Single and paired substitutions in a nanobody modelled against a Streptomyces metalloprotease

The target was a Streptomyces metalloprotease, possibly one domain of the enzyme: MPARESTAAAVDYVLSIEYDIANLSPSGGSLTITAGGPCVEDGQRDFTVNDVRDAWPSWNDRISSFQGFNTCDVNHYEHQVRNGGDTTGPKRSMTTMGDMSNKTTGLTFG

The starting nanobody, numbered sequentially rather than by an antibody scheme, was: QVKLEESGGGSVQAGGSLRLSCAASGHIDRIDRMGWFRQVPGKEREGVARIFIGDGATWYADSVRDRFTISQDNAKNTVYLQMNSLKLEDTAIYYCTLTYLPSGGSPRFEQVWGQGTQVTVSS

In silico complex, binder last:
């Protein structure tokens, strides 16, 4: 997120918490993704993880539920974001991800 | 670590054009996006344009849409802002930004800012 807000002390904004297990259960592990600012509610993308394998290879094809924070809707992509494929669409949270469960490689936040 | 070098600012008459450049250097893995903000004294910074490096998607503020174009040089970690049909209200300090996802540690997007370059549009 661009720093449109006033300069506050350095703050980590949680964008999402991603879970291995459905229903936001932390028992299979979780991945907390943060940034220096929130998402802006203007329908535009604020952050992209083109491919989780580049940063966190153990999380590829593993996410089964998630919660967005700080006004972030999160879209989960079957492939790298640049390559498209099935997605969840932008959602604030999903306790089950249906056909996208255990398929996510890319993420966008907006 | 990651540094941004901006260039291309200056003074121009209304209706004129300028091209800003921003080159990123250092340990540059997994760049999410690069872009430009601007700040008019006494006002909050506002986003101008951004480009998502992975897929090339772009965004523009309504106030600059169709006048400004952001682009990237595939090989050089450099983005450009072509500013055409400049207006008095485009006068501001323009800041390049880069957002990336560092290797290792907690999954945290980090943001880097340039030092800013003055653009002044006169009538």
């Amino acid at each position: 997120m661009p720093a449109r807000e006033s300069t506050a002390a350095a703050v980590d904004y949680v964008l999402s918490i991603e879970y291995d297990i459905a229903n936001l259960s932390p028992s299979g592990g979780s991945l907390t993704i943060t940034a220096g600012g929130p998402c802006v509610e203007d329908g535009q993308r604020d952050f992209t993880v083109n491919d989780v394998r580049d940063a966190w290879p153990s999380w590829n094809d593993r996410i089964s539920s998630f919660q967005g924070f700080n006004t972030c809707d999160v879209n989960h992509y079957e492939h790298q974001v640049r390559n498209g494929g099935d997605t969840t669409g932008p959602k604030r949270s999903m306790t089950t991800m249906g056909d996208m469960s255990n398929k996510t490689t890319g993420l966008t936040f907006g | 670590q990651v540094k941004l070098e901006e260039s291309g600012g200056g003074s121009v008459q209304a209706g004129g054009s300028l091209r800003l450049s921003c080159a990123a250097s250092g340990h540059i893995d997994r760049i999410d996006r690069m872009g430009w903000f601007r700040q008019v004294p006494g006002k909050e910074r506002e986003g101008v344009a951004r480009i998502f490096i992975g897929d090339g998607a772009t965004w523009y503020a309504d106030s600059v849409r169709d006048r400004f174009t952001i682009s990237q040089d595939n090989a050089k970690n450099t983005v450009y802002l072509q500013m055409n049909s400049l207006k008095l209200e485009d006068t501001a300090i323009y800041y390049c930004t880069l957002t990336y996802l560092p290797s290792g540690g907690s999954p945290r997007f980090e943001q880097v800012w340039g030092q800013g370059t003055q653009v002044t549009v006169s009538s």

Every structure and binding outcome described here was computed, not measured.

The first design combined p.Leu101Trp and p.Phe109Pro in CDR3, and the pair was predicted to loosen binding. Binder Leu101 had rested against target Trp56. Binder Phe109 had sat among target Leu15, Ile33, Ala35, Phe47, Thr48, Val49 and Phe109, with a backbone hydrogen bond to target Thr34. The new complex could not be modelled reliably. Proline lacks both an aromatic ring and a backbone NH, making it a plausible culprit, although the bulkier tryptophan may have contributed.

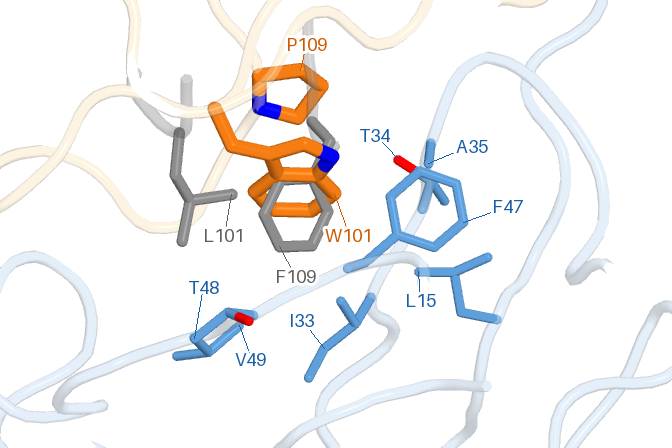
Substitutions p.Phe109Pro and p.Leu101Trp near target Ile33, Thr34 and Phe47, with old side chains in gray, new ones in orange and target residues in blue. Here and below, any dashes link polar atoms that lie close in one sampled model; the discussion ignores those that don't recur across predictions.

The CDR2 substitution p.Gly54Arg was flagged as probably neutral for affinity. The glycine backbone had hydrogen-bonded to target Arg82, whereas arginine lay against target Asn50, and binder Arg30 lost its contact with target Ala55. Gains and losses apparently cancelled, and the starting sequence remained the working design.

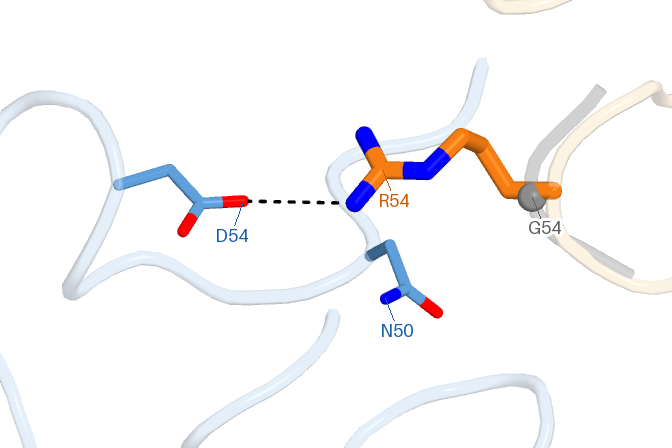
Substitution p.Gly54Arg with target Asn50 and Asp54.

When p.Arg30Met and p.Leu101Lys were introduced, the predicted complex was weaker. In CDR1, Arg30 had lain against target Asp54 and Ala55 and hydrogen-bonded to the Asp54 backbone. Methionine cannot donate that bond, and lysine put a charge where leucine had met target Trp56. Either could have been costly, but no dependable binding geometry emerged to distinguish them.

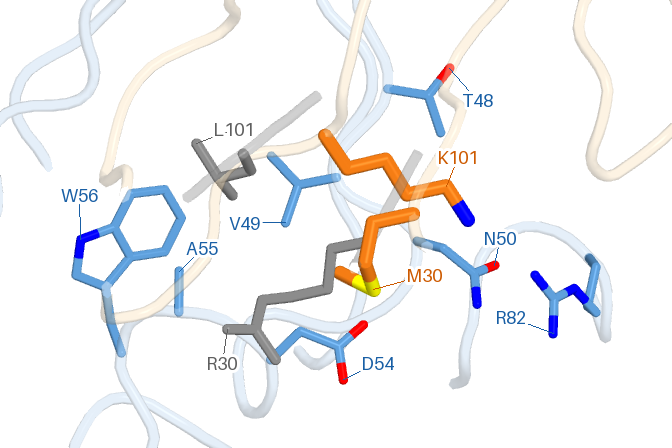
Substitutions p.Arg30Met and p.Leu101Lys with target Asp54, Ala55 and Trp56.

Together, p.Pro107Glu and p.Gln111Ile in CDR3 were expected to make the binder less potent than the working design. Pro107 had nestled against target Leu31, Thr32, Ile33 and Trp56 and hydrogen-bonded through its backbone to Thr34, while Gln111 only grazed target Pro2 and Ala3. The variant's placement was uncertain. A carboxylate may have been unwelcome on that largely nonpolar patch, though its effect was not isolated.

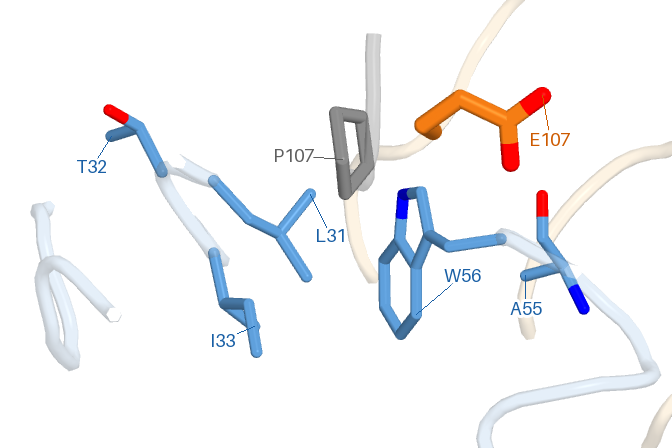
Substitution p.Pro107Glu with target Leu31, Ile33 and Trp56.

With p.Gln111Arg in the sequence, computed affinity was essentially unchanged, and the substitution was not kept. Glutamine's marginal contact with target Pro2 and Ala3 gave way to no persistent contact, suggesting that this peripheral position contributed little.

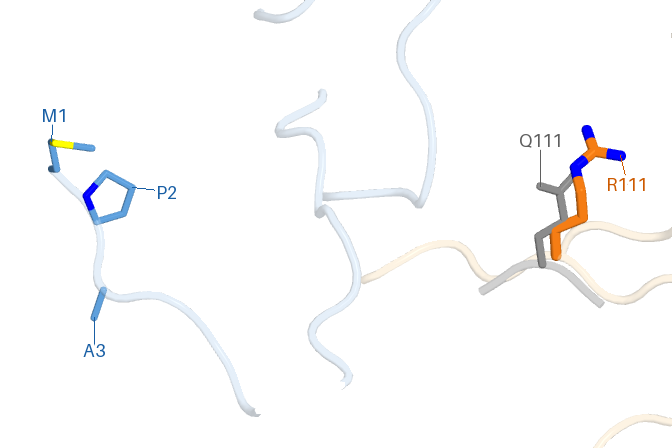
Substitution p.Gln111Arg with target Met1, Pro2 and Ala3.

Introducing p.Arg33Lys in CDR1 raised predicted binding substantially, and this became the working design. Arginine and lysine both hydrogen-bonded to the backbone of target Asp46, so the contacts did not explain the gain. The slimmer lysine may have fitted more easily while retaining the charge and the bond.

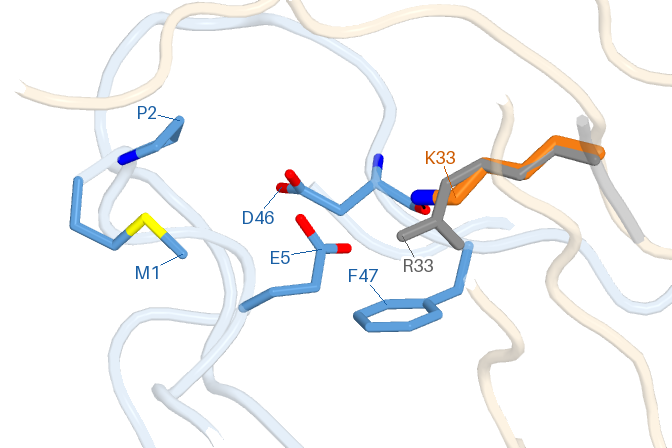
Substitution p.Arg33Lys with target Glu5, Asp46 and Phe47.

Engineered into this working design, p.Arg108Ser loosened modelled binding. The CDR3 arginine had formed a salt bridge with target Asp12 and lain along Thr34 and Ala35. Serine touched and hydrogen-bonded to Thr34 only, which apparently did not make up for the lost charge pair and reach.

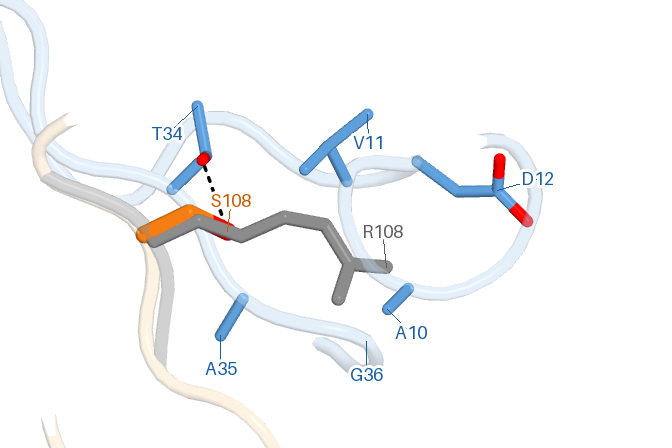
Substitution p.Arg108Ser with target Asp12, Thr34 and Ala35.

The pairing of p.Arg30Tyr and p.Phe52Val was flagged for a possible loss of affinity. Tyr30 abandoned arginine's contacts with target Asp54 and Ala55, instead touching Val49 and hydrogen-bonding to the backbones of Thr48 and Asn50. In CDR2, Phe52 had covered target Arg45 and Asp46, whereas the smaller valine met Thr48. Binder Ser106 also gained a backbone hydrogen bond to target Trp56. The new contacts seemed not to repay those surrendered, but neither substitution could be blamed alone.

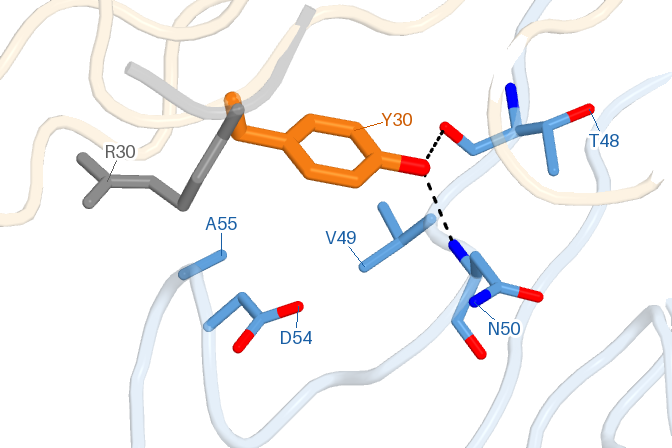
Substitution p.Arg30Tyr with target Thr48, Asn50, Asp54 and Ala55.

When p.Arg50Gln was introduced in CDR2, the modelled complex was about as tight as before, and arginine was retained. Although Arg50 had formed a salt bridge with target Asp46 in the starting model, in the working design it merely brushed target Gln44 and Arg45. Glutamine made no lasting contact, so there was probably little to lose in this background.

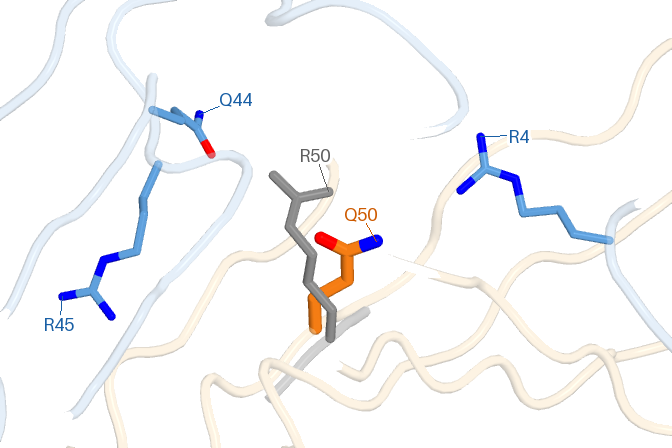
Substitution p.Arg50Gln with target Gln44 and Arg45.

The CDR1 substitution p.Asp32Ser was predicted to render the binder less potent. Aspartate had fitted against target Phe47 and Thr48 and hydrogen-bonded to the Thr48 backbone. Serine preserved the bond but not the close fit, implying that hydrogen bonding alone was insufficient and that aspartate's shape or charge mattered.

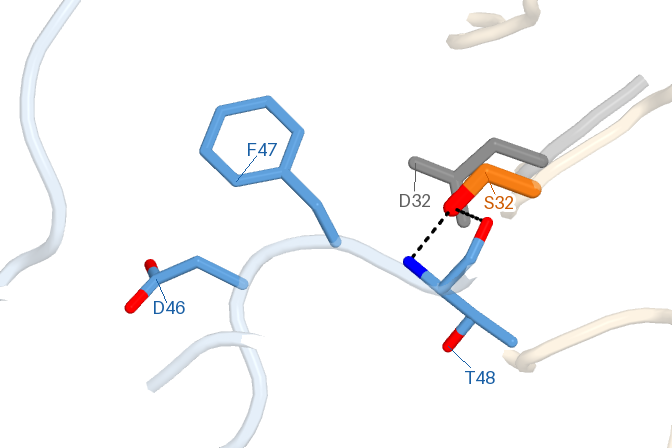
Substitution p.Asp32Ser with target Asp46, Phe47 and Thr48.

Once p.Thr99Ile and p.Phe109Leu were in CDR3, predicted affinity was much lower, and no reliable complex was obtained. Thr99 had touched target Phe47, which also lined the hydrophobic pocket around binder Phe109. Leucine might have underfilled that pocket, or isoleucine might have crowded its edge.

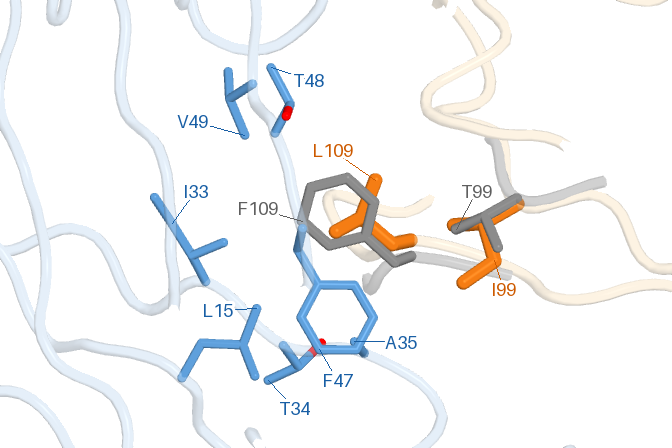
Substitutions p.Phe109Leu and p.Thr99Ile with target Leu15, Ile33, Phe47 and Val49.

Introducing p.Gly54Glu with p.Asp55Thr sharply lowered computed binding and left the binder's position unresolved. Gly54 had hydrogen-bonded to target Arg82, while Asp55 had formed a salt bridge with target Arg45 and contacted Val81 and Arg82. Threonine could not sustain that bridge, and a negative charge one position earlier was apparently no replacement, although the individual effects were unknown.

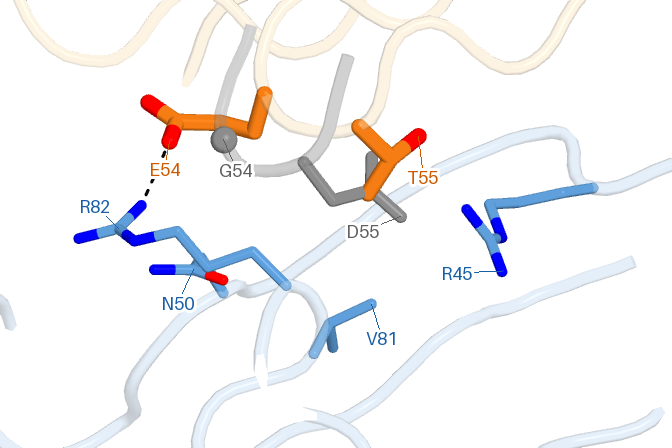
Substitutions p.Asp55Thr and p.Gly54Glu with target Arg45, Val81 and Arg82.

Engineered into the working design alone, p.Phe109Tyr greatly loosened predicted binding, and no trustworthy arrangement was found. Tyrosine adds only a hydroxyl to the ring that had sat among target Leu15, Ile33, Phe47 and Val49. The pocket presumably offered that group neither room nor a polar partner, consistent with the earlier losses in designs that replaced this phenylalanine.

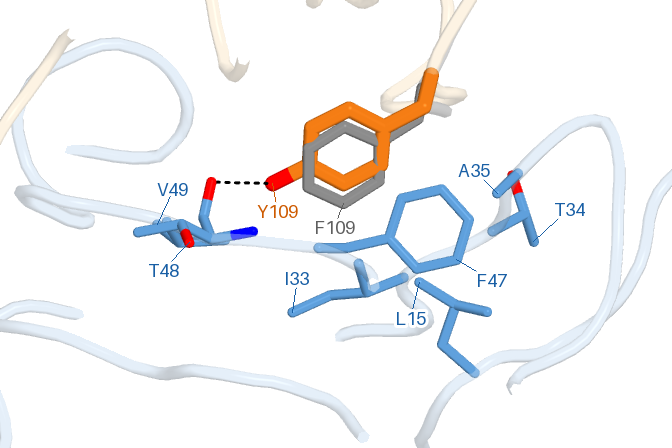
Substitution p.Phe109Tyr with target Leu15, Ile33, Phe47 and Val49.

The substitution p.Asp32Asn was flagged for a large predicted loss of affinity. Asparagine is close to aspartate in size, yet the binder could no longer be placed with confidence. The amide removes the charge and turns an acceptor into a donor, which may have spoiled the bond to the target Thr48 backbone. Together with the serine result, this suggested a specific preference for the carboxylate.

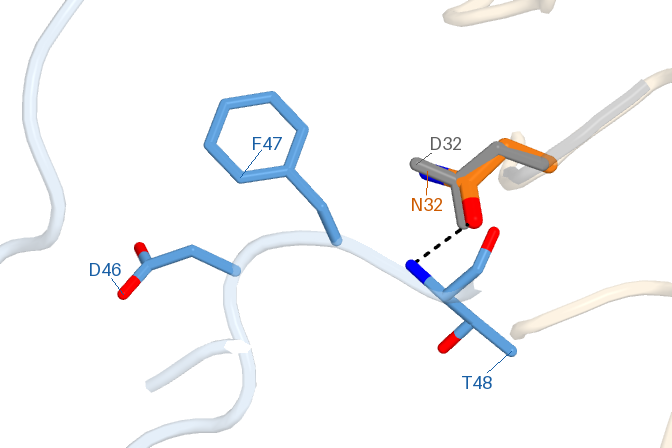
Substitution p.Asp32Asn with target Asp46, Phe47 and Thr48.

When p.Lys33Leu and p.Phe109Tyr were introduced together, the predicted complex was far weaker and its geometry unreliable. The leucine side chain could not reproduce lysine's hydrogen bond to the target Asp46 backbone. However, tyrosine in the hydrophobic pocket had already caused a large loss by itself, so little could be inferred about leucine.

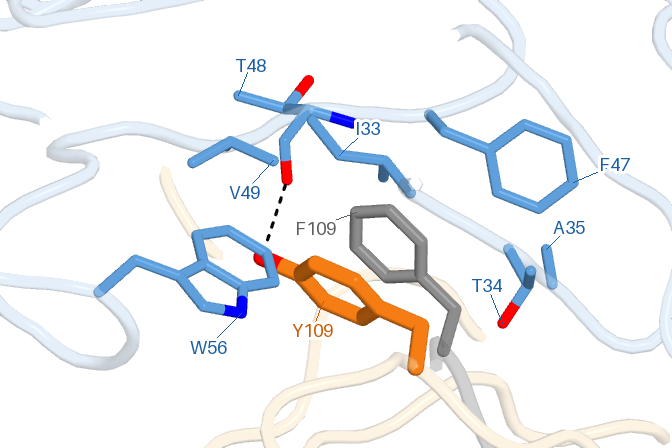
Substitution p.Phe109Tyr with target Ile33, Ala35, Phe47 and Val49.

The substitution p.Gly54Ala was predicted to make the binder more potent, and it was carried into the working design. Like arginine earlier, alanine exchanged the backbone hydrogen bond to target Arg82 for contact with target Asn50. Since arginine had brought no benefit, a methyl group may have supplied that contact without the cost of a long, charged side chain.

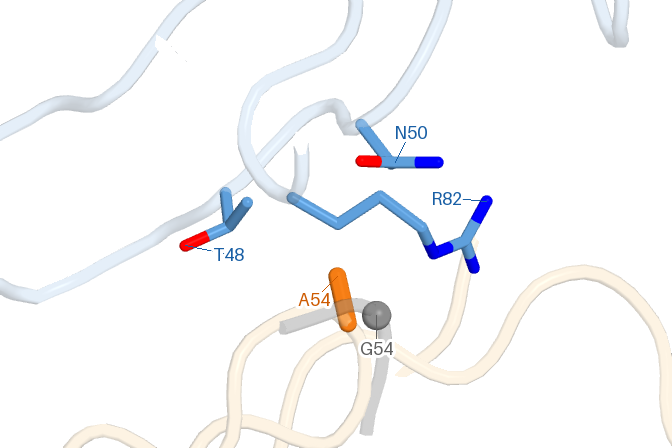
Substitution p.Gly54Ala with target Thr48, Asn50 and Arg82.

Once p.Ala57Met and p.Pro107Gln were added, computed affinity was higher, and both were carried forward. In CDR2, methionine lay against target Arg45, which alanine had scarcely reached. Gln107 gave up proline's contact with target Ile33 but kept those with Leu31 and Trp56 and the backbone bond to Thr34, and it added a hydrogen bond to the Thr32 backbone. Binder Ser106 gained a backbone bond to target Trp56, and binder Arg108 gained contact with target Ala35. Unlike the glutamate tried earlier, glutamine is neutral and can donate a hydrogen bond, which may have helped, but credit could not be divided between the substitutions.

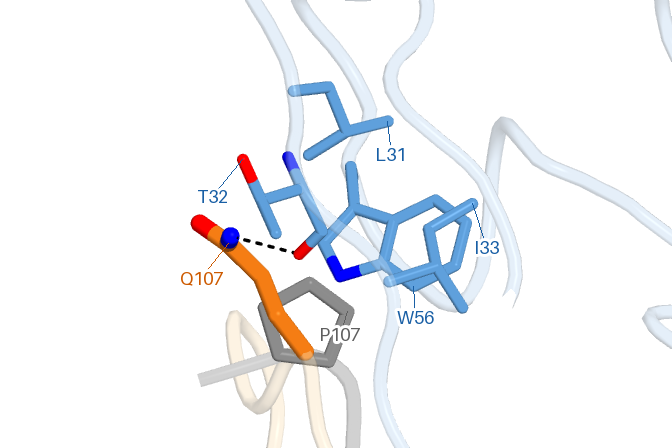
Substitution p.Pro107Gln with target Leu31, Thr32, Ile33 and Trp56.

Introducing p.Arg30Lys and p.Arg108Ala lowered predicted binding. Lys30 still touched target Asp54 but no longer Ala55. Ala108 lost the salt bridge to target Asp12 and the contact with Ala35, and only skimmed Thr34. Binder Gln107 traded its hydrogen bond to target Thr32 for simple contact, while binder framework Arg45 gained a salt bridge with target Glu5. The result echoed that of serine at position 108, although Lys30 may have shared responsibility.

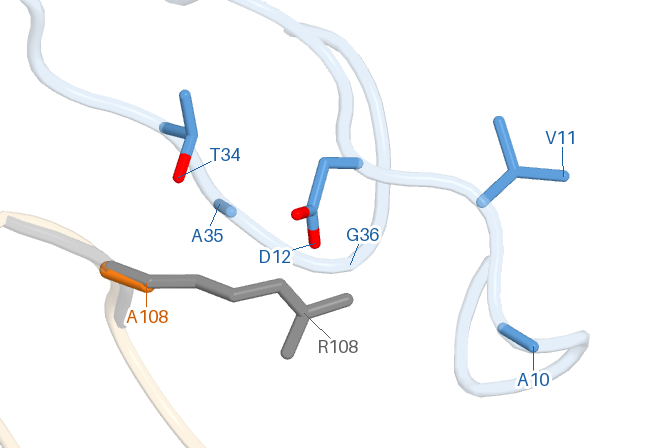
Substitution p.Arg108Ala with target Asp12, Thr34 and Ala35.

Engineered into the working design, the reversions p.Lys33Arg and p.Gln107Pro markedly loosened modelled binding. Arg33 kept the bond to the target Asp46 backbone and even added a salt bridge with Glu5 and contact with Phe47. Pro107 regained target Ile33 but lost the bond to Thr32. Hydrogen bonds from binder Arg50 to the target Arg45 backbone and from binder Ser106 to target Trp56 also disappeared, as did binder Arg108's contact with target Ala35. The reversions were not separated, but the loss agreed with the earlier preference for lysine and showed that added contacts need not improve a prediction.

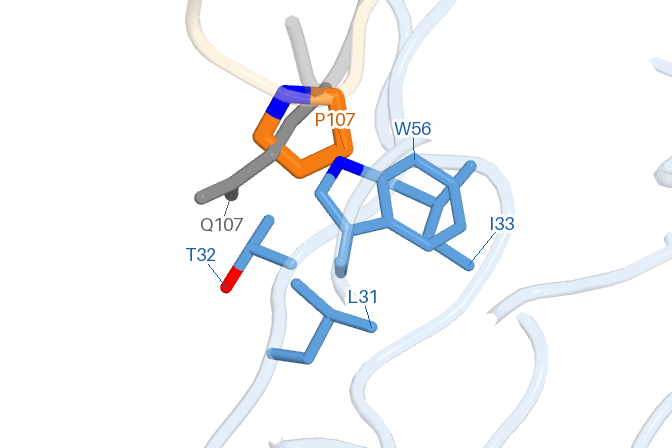
Substitution p.Gln107Pro with target Leu31, Thr32, Ile33 and Trp56.

The best design overall carried p.Arg33Lys, p.Gly54Ala, p.Ala57Met and p.Pro107Gln. Its interface was modelled with confidence, and it was predicted to bind far better than the starting nanobody.

Its sequence was: QVKLEESGGGSVQAGGSLRLSCAASGHIDRIDKMGWFRQVPGKEREGVARIFIADGMTWYADSVRDRFTISQDNAKNTVYLQMNSLKLEDTAIYYCTLTYLPSGGSQRFEQVWGQGTQVTVSS

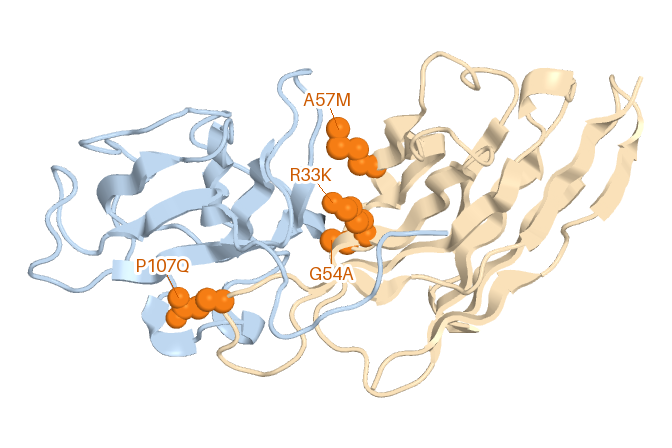
The whole final complex, with the target in pale blue, the binder in pale orange and side chains that differ from the start as orange spheres.

Taken together, the predictions favored a CDR3 anchored by Phe109 in the hydrophobic pocket around target Leu15, Ile33, Phe47 and Val49, with backbone pairing to target Thr34 and with Arg108 reaching target Asp12. In CDR1, they favored the Asp32 carboxylate at the target Thr48 backbone and lysine rather than arginine at position 33, bonded to the target Asp46 backbone. In CDR2, they favored a small alanine at position 54 beside target Asn50, and, only as a pair, Met57 against target Arg45 with CDR3 Gln107 at target Thr32.

On the weaker evidence of paired substitutions, the predictions also favored keeping binder Arg30 near target Asp54, Phe52 and Asp55 at target Arg45, Thr99 at target Phe47 and Leu101 at target Trp56. Binder positions 50 and 111 each tolerated the substitution tested singly. The changes the predictions most clearly disfavored were adding a hydroxyl to the ring at position 109, neutralizing Asp32 and replacing Arg108 with a short, uncharged residue.